The site on this bacterial mRNA interferase poses a mixed chemical problem: across loops and neighboring strands, a binder must cover nonpolar side chains while replacing the water around charged groups and exposed backbone.

Target sequence: MPNGRLTYKRGEIWWVDLKPVVGYETDKERPCLILQNDIGNQNGTTTIVAPLLPGKRTYPFVVNITPTVQNGLDGDRHINLSQMRAVDSQRIKNKQGVLEDVYWQEIEKAVCIQLGFSLAFKPSGTSKK

Starting antibody Fv: VH: EVQLVESGGGLVQPGRSLRLSCAASGFTISNLYMNWVRQAPGKGLEWVSGINDFVDIISYADSVQGRFTISRDNGKNSLYLQMNSLRAEDTALYFCAKLPGGREDPPALDVWGQGTMVTVSS VL: QSELTQPRSVSGSPGQSVTISCTGSSSNILADTYVHWYQQHPGKAPKLLISGNNKRPSGVPDRFSGSKSGNTASLTISGLQAEDEADYYCQSYQSRRNVGVFGTGTDVTVL

Predicted structure:
Amino acid sequence: MPNGRLTYKRGEIWWVDLKPVVGYETDKERPCLILQNDIGNQNGTTTIVAPLLPGKRTYPFVVNITPTVQNGLDGDRHINLSQMRAVDSQRIKNKQGVLEDVYWQEIEKAVCIQLGFSLAFKPSGTSKK
Amino acid sequence: EVQLVESGGGLVQPGRSLRLSCAASGFTISNLYMNWVRQAPGKGLEWVSGINDFVDIISYADSVQGRFTISRDNGKNSLYLQMNSLRAEDTALYFCAKLPGGREDPPALDVWGQGTMVTVSS
Amino acid sequence: QSELTQPRSVSGSPGQSVTISCTGSSSNILADTYVHWYQQHPGKAPKLLISGNNKRPSGVPDRFSGSKSGNTASLTISGLQAEDEADYYCQSYQSRRNVGVFGTGTDVTVL
């Protein structure tokens, strides 16, 4: 890697070291979706991620993902938007794959739900009569 | 018709090197994830290595890590395996195989070549 | 040494059903992963038989079916035929290590 820094982009799935600094639980890495925009990724020392946890769930703040060649997952998982977090770039380890575009509408809804934004706001498309 | 054809196998002494090739016909590999799988005589299948389409995800079995290098040349529609520091345990029929191109297909090895035999013996 | 264990051999008479198990060596290796199955006749390359636990690719007869429960995947051949005599392998991609893992293999004999 040039300058020793990994180049990660929004929509990529990377293994991220999420464990606390103490040396007790030492190997808890998880695949995470890079949520932060690429201007932030290119210019900052942190990024924003959401973990991909095993199995499917029916909660409104998750997005279920089926494994494919492109996303590189080994089974059904869900993106858990209730566990979004900022992480230092040093925590990001290996690229796993790239999330398919089809999921982004659901992700946007799940983020809005988790952050308390109303989806009943007048959509800009319908307010342009 | 879709085919993968391996070549480059042969008899080599331990410690030597060999380069395997896999040529695709009837389709292009440029957007596909490619793999090597081997089978020792009378034994089961062992996954060896994989490489994604952009060459930013490459993986190896522990038994070959540091000795084998997977590569691809999309212009020649071909996959390669450079095998260095060969050991008797590397003796096997080496298959080239691909993952599906479709996003809705589960990531299983859907097309295989017939294999090329590598024998590592004094 | 294999992370996926299969019975060494299974046999049945024509028309019967046989089931091949594939079990992870440590707990829950397969619990949330997809398992794929391959058929290999003697002297031939493997052929994809079942993908994603239970999906049959085009051209695979419907007498082949797959399922998974917990840490065990199963391949069932109903209405066994002579041409089903072959070796069968399960496979899982272990994304944590970016490796594919094959089961130990099962020799199916048609009596």

All structures and effects on binding described here are computed, not measured. Antibody residues are marked HC (heavy chain) or LC (light chain) and numbered sequentially along each chain; unmarked residues belong to the target. Each mutant is made from and compared with the incumbent, the best design so far.

## Mutant 1

HC Y33H+I57E with LC Y93Q+S95Q is expected to reduce affinity. In the starting design, HC Y33 rests against V69, HC I57 against K95 and Q96, and LC S95 hydrogen-bonds to D74, while LC Y93 only grazes the target. The mutant cannot be placed reliably, so the costly edit is unknown.

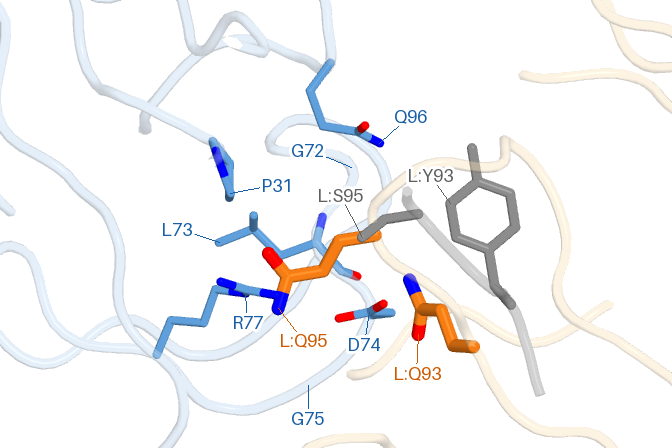
LC S95Q+Y93Q overlaid on the earlier pose, with old side chains gray, new ones orange and target residues, including L73, D74 and Q96, blue. The close-ups each come from a single predicted structure, whose polar contacts are dashed; the text counts only contacts that most of the models share.

## Mutant 2

With HC P107Y + LC Y34L, the antibody is less likely to bind, by the model. Originally HC P107 meets T68, while LC Y34 lies against P67, G75 and D76 and hydrogen-bonds to D76. No dependable pose emerges, but leucine lacks both ring and hydroxyl, a plausible cost.

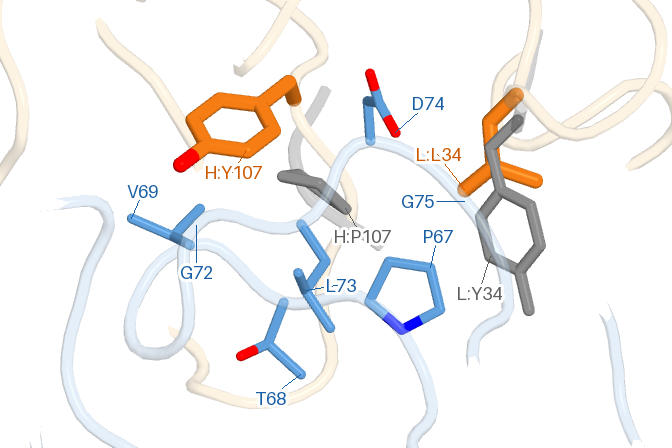
LC Y34L + HC P107Y near target P67, T68, D74 and G75.

## Mutant 3

LC D32S+T33H, in CDR-L1, is expected to lower affinity. The original residues contact P54 and D74, respectively. Where their replacements sit is uncertain, so contacts do not explain the result.

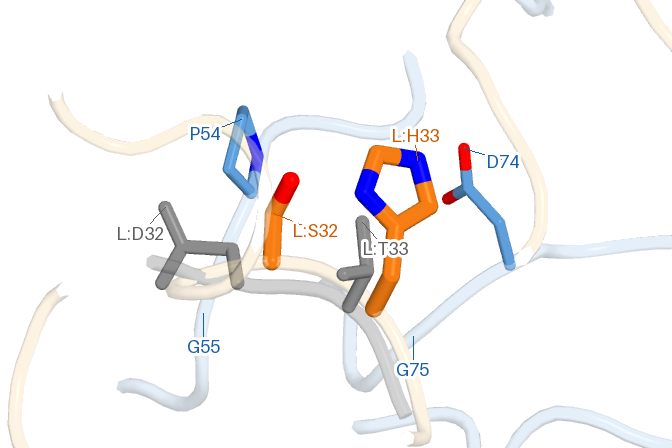
LC D32S+T33H overlaid on the earlier pose, beside target P54 and D74.

## Mutant 4

LC T33Y+R96M makes binding less likely, by the model. In the incumbent, LC T33 touches D74 and LC R96 lies against W15. Tyrosine may crowd the target loop, and methionine gives up a charge that can favor aromatic neighbors, but no reliable pose confirms either idea.

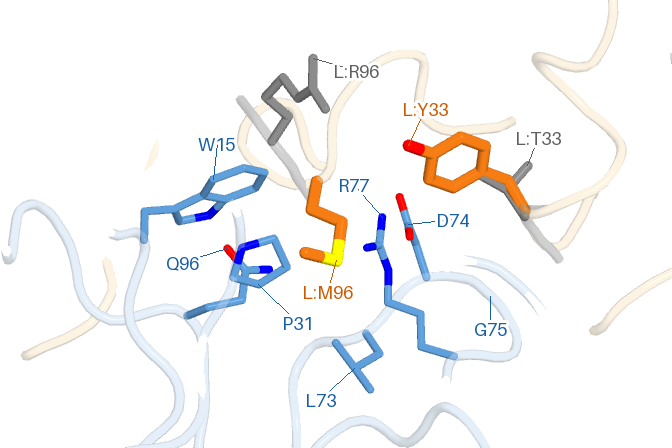
LC R96M+T33Y near target W15, D74 and G75.

## Mutant 5

HC G102P+E104D+D105S with LC T33I is expected to enhance affinity. The three CDR-H3 positions previously make no lasting contact. Now HC P102 forms backbone hydrogen bonds with V69 and Q70, HC S105 bonds to the P67 backbone, and HC D104 brushes T68 and V69. Unedited HC P100 gains contact with V69, and LC I33 keeps the contact with D74.

Proline may stiffen CDR-H3 in a shape suited to backbone pairing, although no edit is isolated. All four carry forward, replacing the starting design as incumbent.

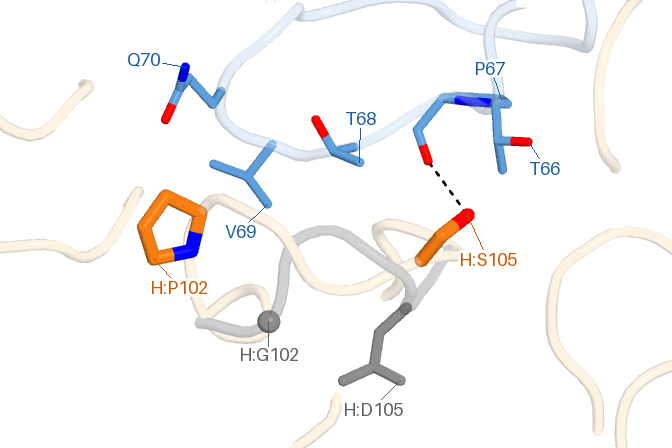
HC G102P+D105S beside target T66 to Q70, with the old binder overlaid on the new pose.

## Mutant 6

HC G101N with LC D32Y+Y93M+S95Y is expected to reduce affinity greatly. HC G101 and LC Y93 make only glancing contacts in the incumbent, whereas LC D32 abuts P54 and LC S95 bonds to D74. The two tyrosines may be too bulky there, though the mutant's placement is unresolved.

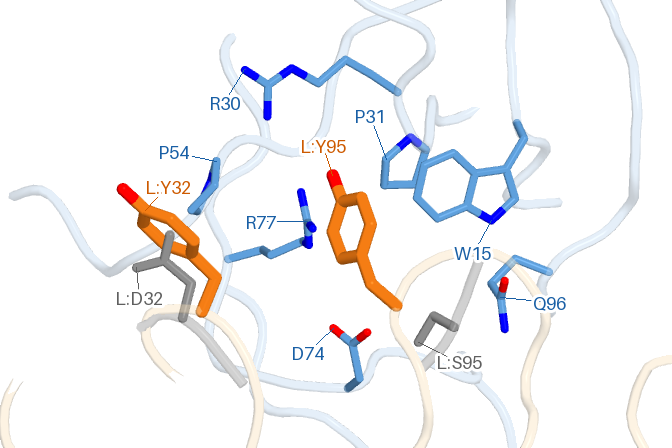
LC S95Y+D32Y overlaid on the earlier pose, near target W15, P54 and D74.

## Mutant 7

By the model, HC Y33T + LC N98D is less likely to bind. The edits remove a ring that covers V69 and an amide that hydrogen-bonds to Q96. Threonine has less reach, and aspartate's charged side chain cannot donate a hydrogen bond. Without a trustworthy pose, either could be responsible.

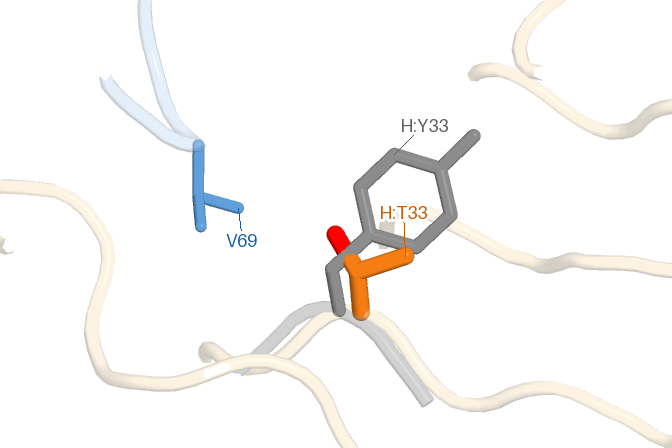
HC Y33T beside target V69.

## Mutant 8

HC S105L with LC I33H+S95H+N98D leaves the antibody far less likely to bind, by the model. The incumbent uses HC S105 to bond to the P67 backbone, LC I33 and LC S95 to engage D74, and LC N98 to bond to Q96. Enlarging both serines may disrupt these close polar contacts, but the new arrangement is uncertain.

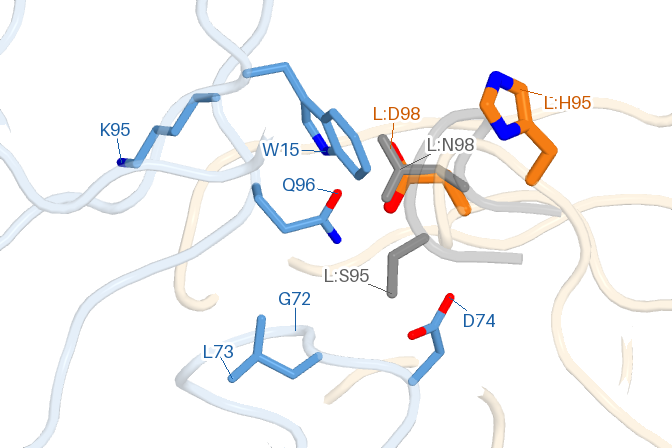
LC S95H+N98D overlaid on the earlier pose, near target D74, K95 and Q96.

## Mutant 9

HC D56N+L99F+R103E with LC N98H is more likely to bind, by the model. LC H98 trades asparagine's hydrogen bond to Q96 for one to the K95 backbone, while resting against Q96. HC N56 loses the salt bridge to K95, and HC F99 and HC E103 only skim V69 and E100, respectively, where their predecessors sit closer.

Elsewhere, HC F54 gains contact with Q70 and LC S95 with L73, HC S105 switches its bond from P67 to V69, and HC P100 and HC P107 lose packing. The benefit may come from the histidine or from this wider resettling. All four edits enter the incumbent.

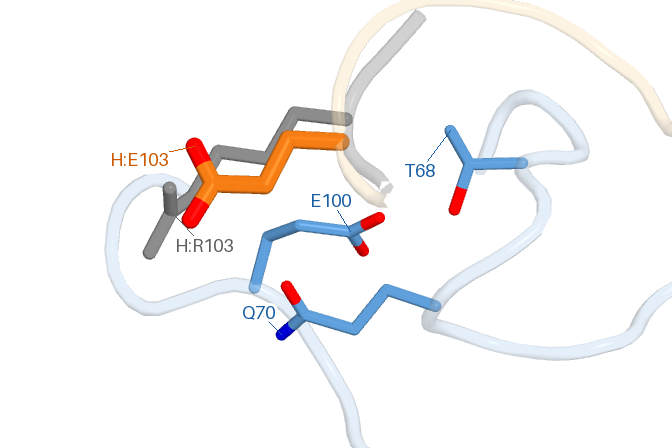
HC R103E near target T68, Q70 and E100.

## Mutant 10

HC P102T + LC H98S is expected to reduce affinity sharply. Neither new residue holds a steady contact, so the bonds from these positions to the V69, Q70 and K95 backbone disappear. LC S95 also loses its backbone bond to Q96, and LC R96 its packing against E29. Proline, histidine or both probably help position the surrounding loops.

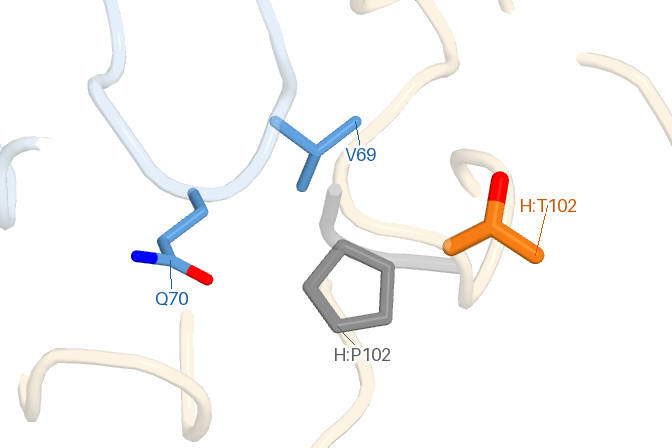
HC P102T beside target V69 and Q70.

## Mutant 11

For LC Y34F+R96I, a large reduction in affinity is expected. In the incumbent, LC Y34 hydrogen-bonds to D76, and LC R96 both contacts W15 and forms a salt bridge with E29. The edits retain nonpolar bulk but remove the hydroxyl and charge, suggesting that at least one matters, although no reliable pose is available.

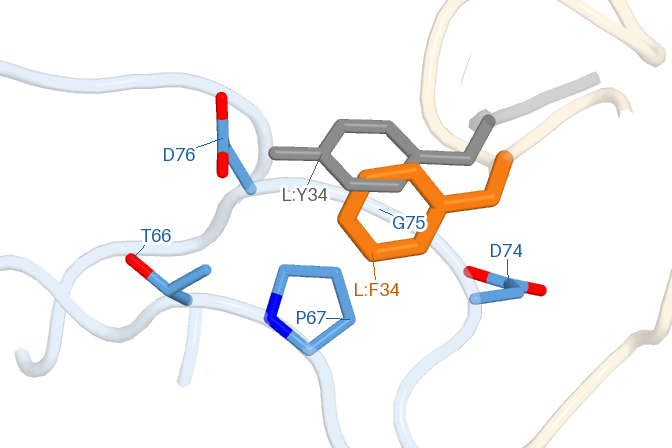
LC Y34F overlaid on the earlier pose, near target P67, G75 and D76.

## Mutant 12

HC E103T + LC S95G is expected to enhance affinity. HC T103 settles against E100, which glutamate only brushes, plausibly because like charges no longer repel. LC G95 gives up serine's packing and side-chain hydrogen bond but keeps the backbone bonds to D74 and Q96. HC S105 returns from V69 to the P67 backbone, and HC P107 closes onto P67 and T68. Both edits carry forward, their separate contributions unknown.

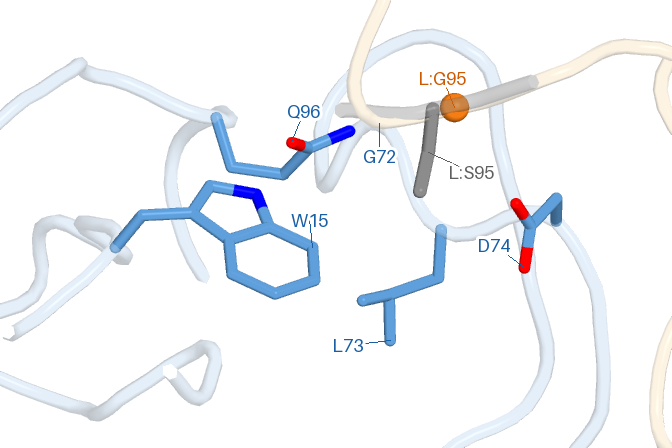
LC S95G near target L73, D74 and Q96.

## Mutant 13

HC Y33F+N52V with LC Y34R+R96E is much less likely to bind, by the model. In the incumbent, HC Y33 covers V69 and HC N52 bonds to its backbone, which a valine side chain cannot do. LC Y34R removes the ring beside P67, and LC R96E could turn attraction to E29 into repulsion. These remain inferences, as the mutant's pose is uncertain.

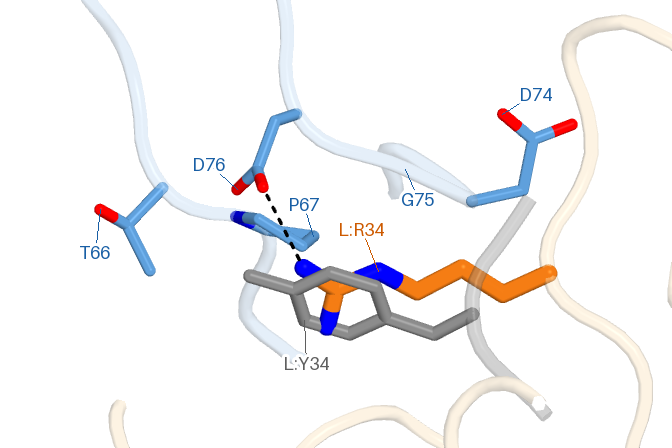
LC Y34R near target P67, D74 and D76.

## Mutant 14

HC I57Y+D104I with LC Y34I+R96W is expected to reduce affinity substantially. LC I34 retains contact with P67 and G75 and the backbone bond to D74, but loses D76. LC W96 still meets W15 but loses E29. The HC T103 contact with E100 and the LC G95 bond to D74 also vanish. Both edited HC positions are marginal before and after, so the lost LC polar interactions seem the likelier cause.

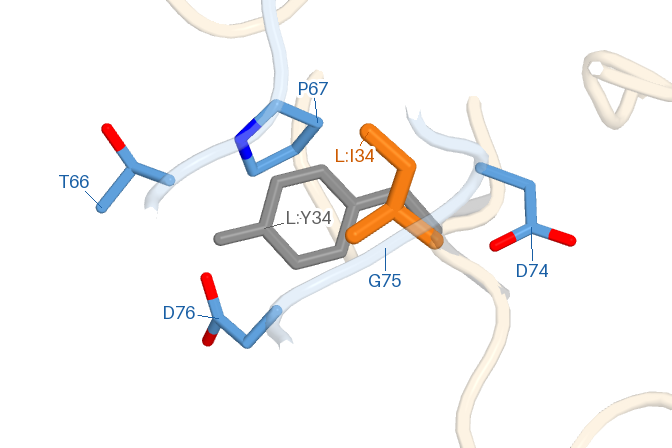
LC Y34I near target P67, G75 and D76.

## What the predictions favor

Mutant 12 is the best design overall and, by the model, is far more likely to bind than the start. It carries HC D56N+L99F+G102P+R103T+E104D+D105S and LC T33I+S95G+N98H.

Final sequence: VH: EVQLVESGGGLVQPGRSLRLSCAASGFTISNLYMNWVRQAPGKGLEWVSGINDFVNIISYADSVQGRFTISRDNGKNSLYLQMNSLRAEDTALYFCAKFPGPTDSPPALDVWGQGTMVTVSS VL: QSELTQPRSVSGSPGQSVTISCTGSSSNILADIYVHWYQQHPGKAPKLLISGNNKRPSGVPDRFSGSKSGNTASLTISGLQAEDEADYYCQSYQGRRHVGVFGTGTDVTVL

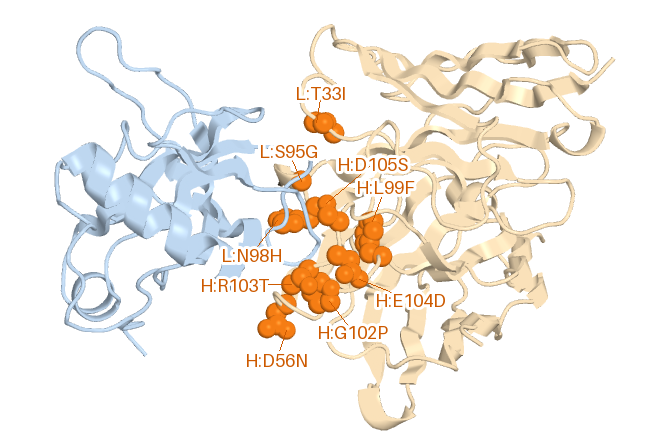
The final complex, with the target pale blue, the binder pale orange and side chains that differ from the start as orange spheres.

Because every mutant combines edits, individual preferences are inferred. Along target P67 to Q70, the predictions favor backbone recognition, using rigid proline at HC 102 and small polar side chains at HC 52 and HC 105. Aromatic HC Y33, HC F54 and HC F99 cover V69 and Q70, HC P107 covers P67 and T68, and neutral threonine at HC 103 suits E100.

On the light chain, they favor side chains that combine packing with a polar bond: tyrosine at LC 34 for P67 and D76, arginine at LC 96 for W15 and E29, and histidine at LC 98 for Q96 and the K95 backbone. LC 95 is best kept small, bonding through its backbone. The predictions argue against bulk at LC 95, aromatic residues at LC 33, aspartate at LC 98, and giving up the LC Y34 hydroxyl or the LC R96 positive charge.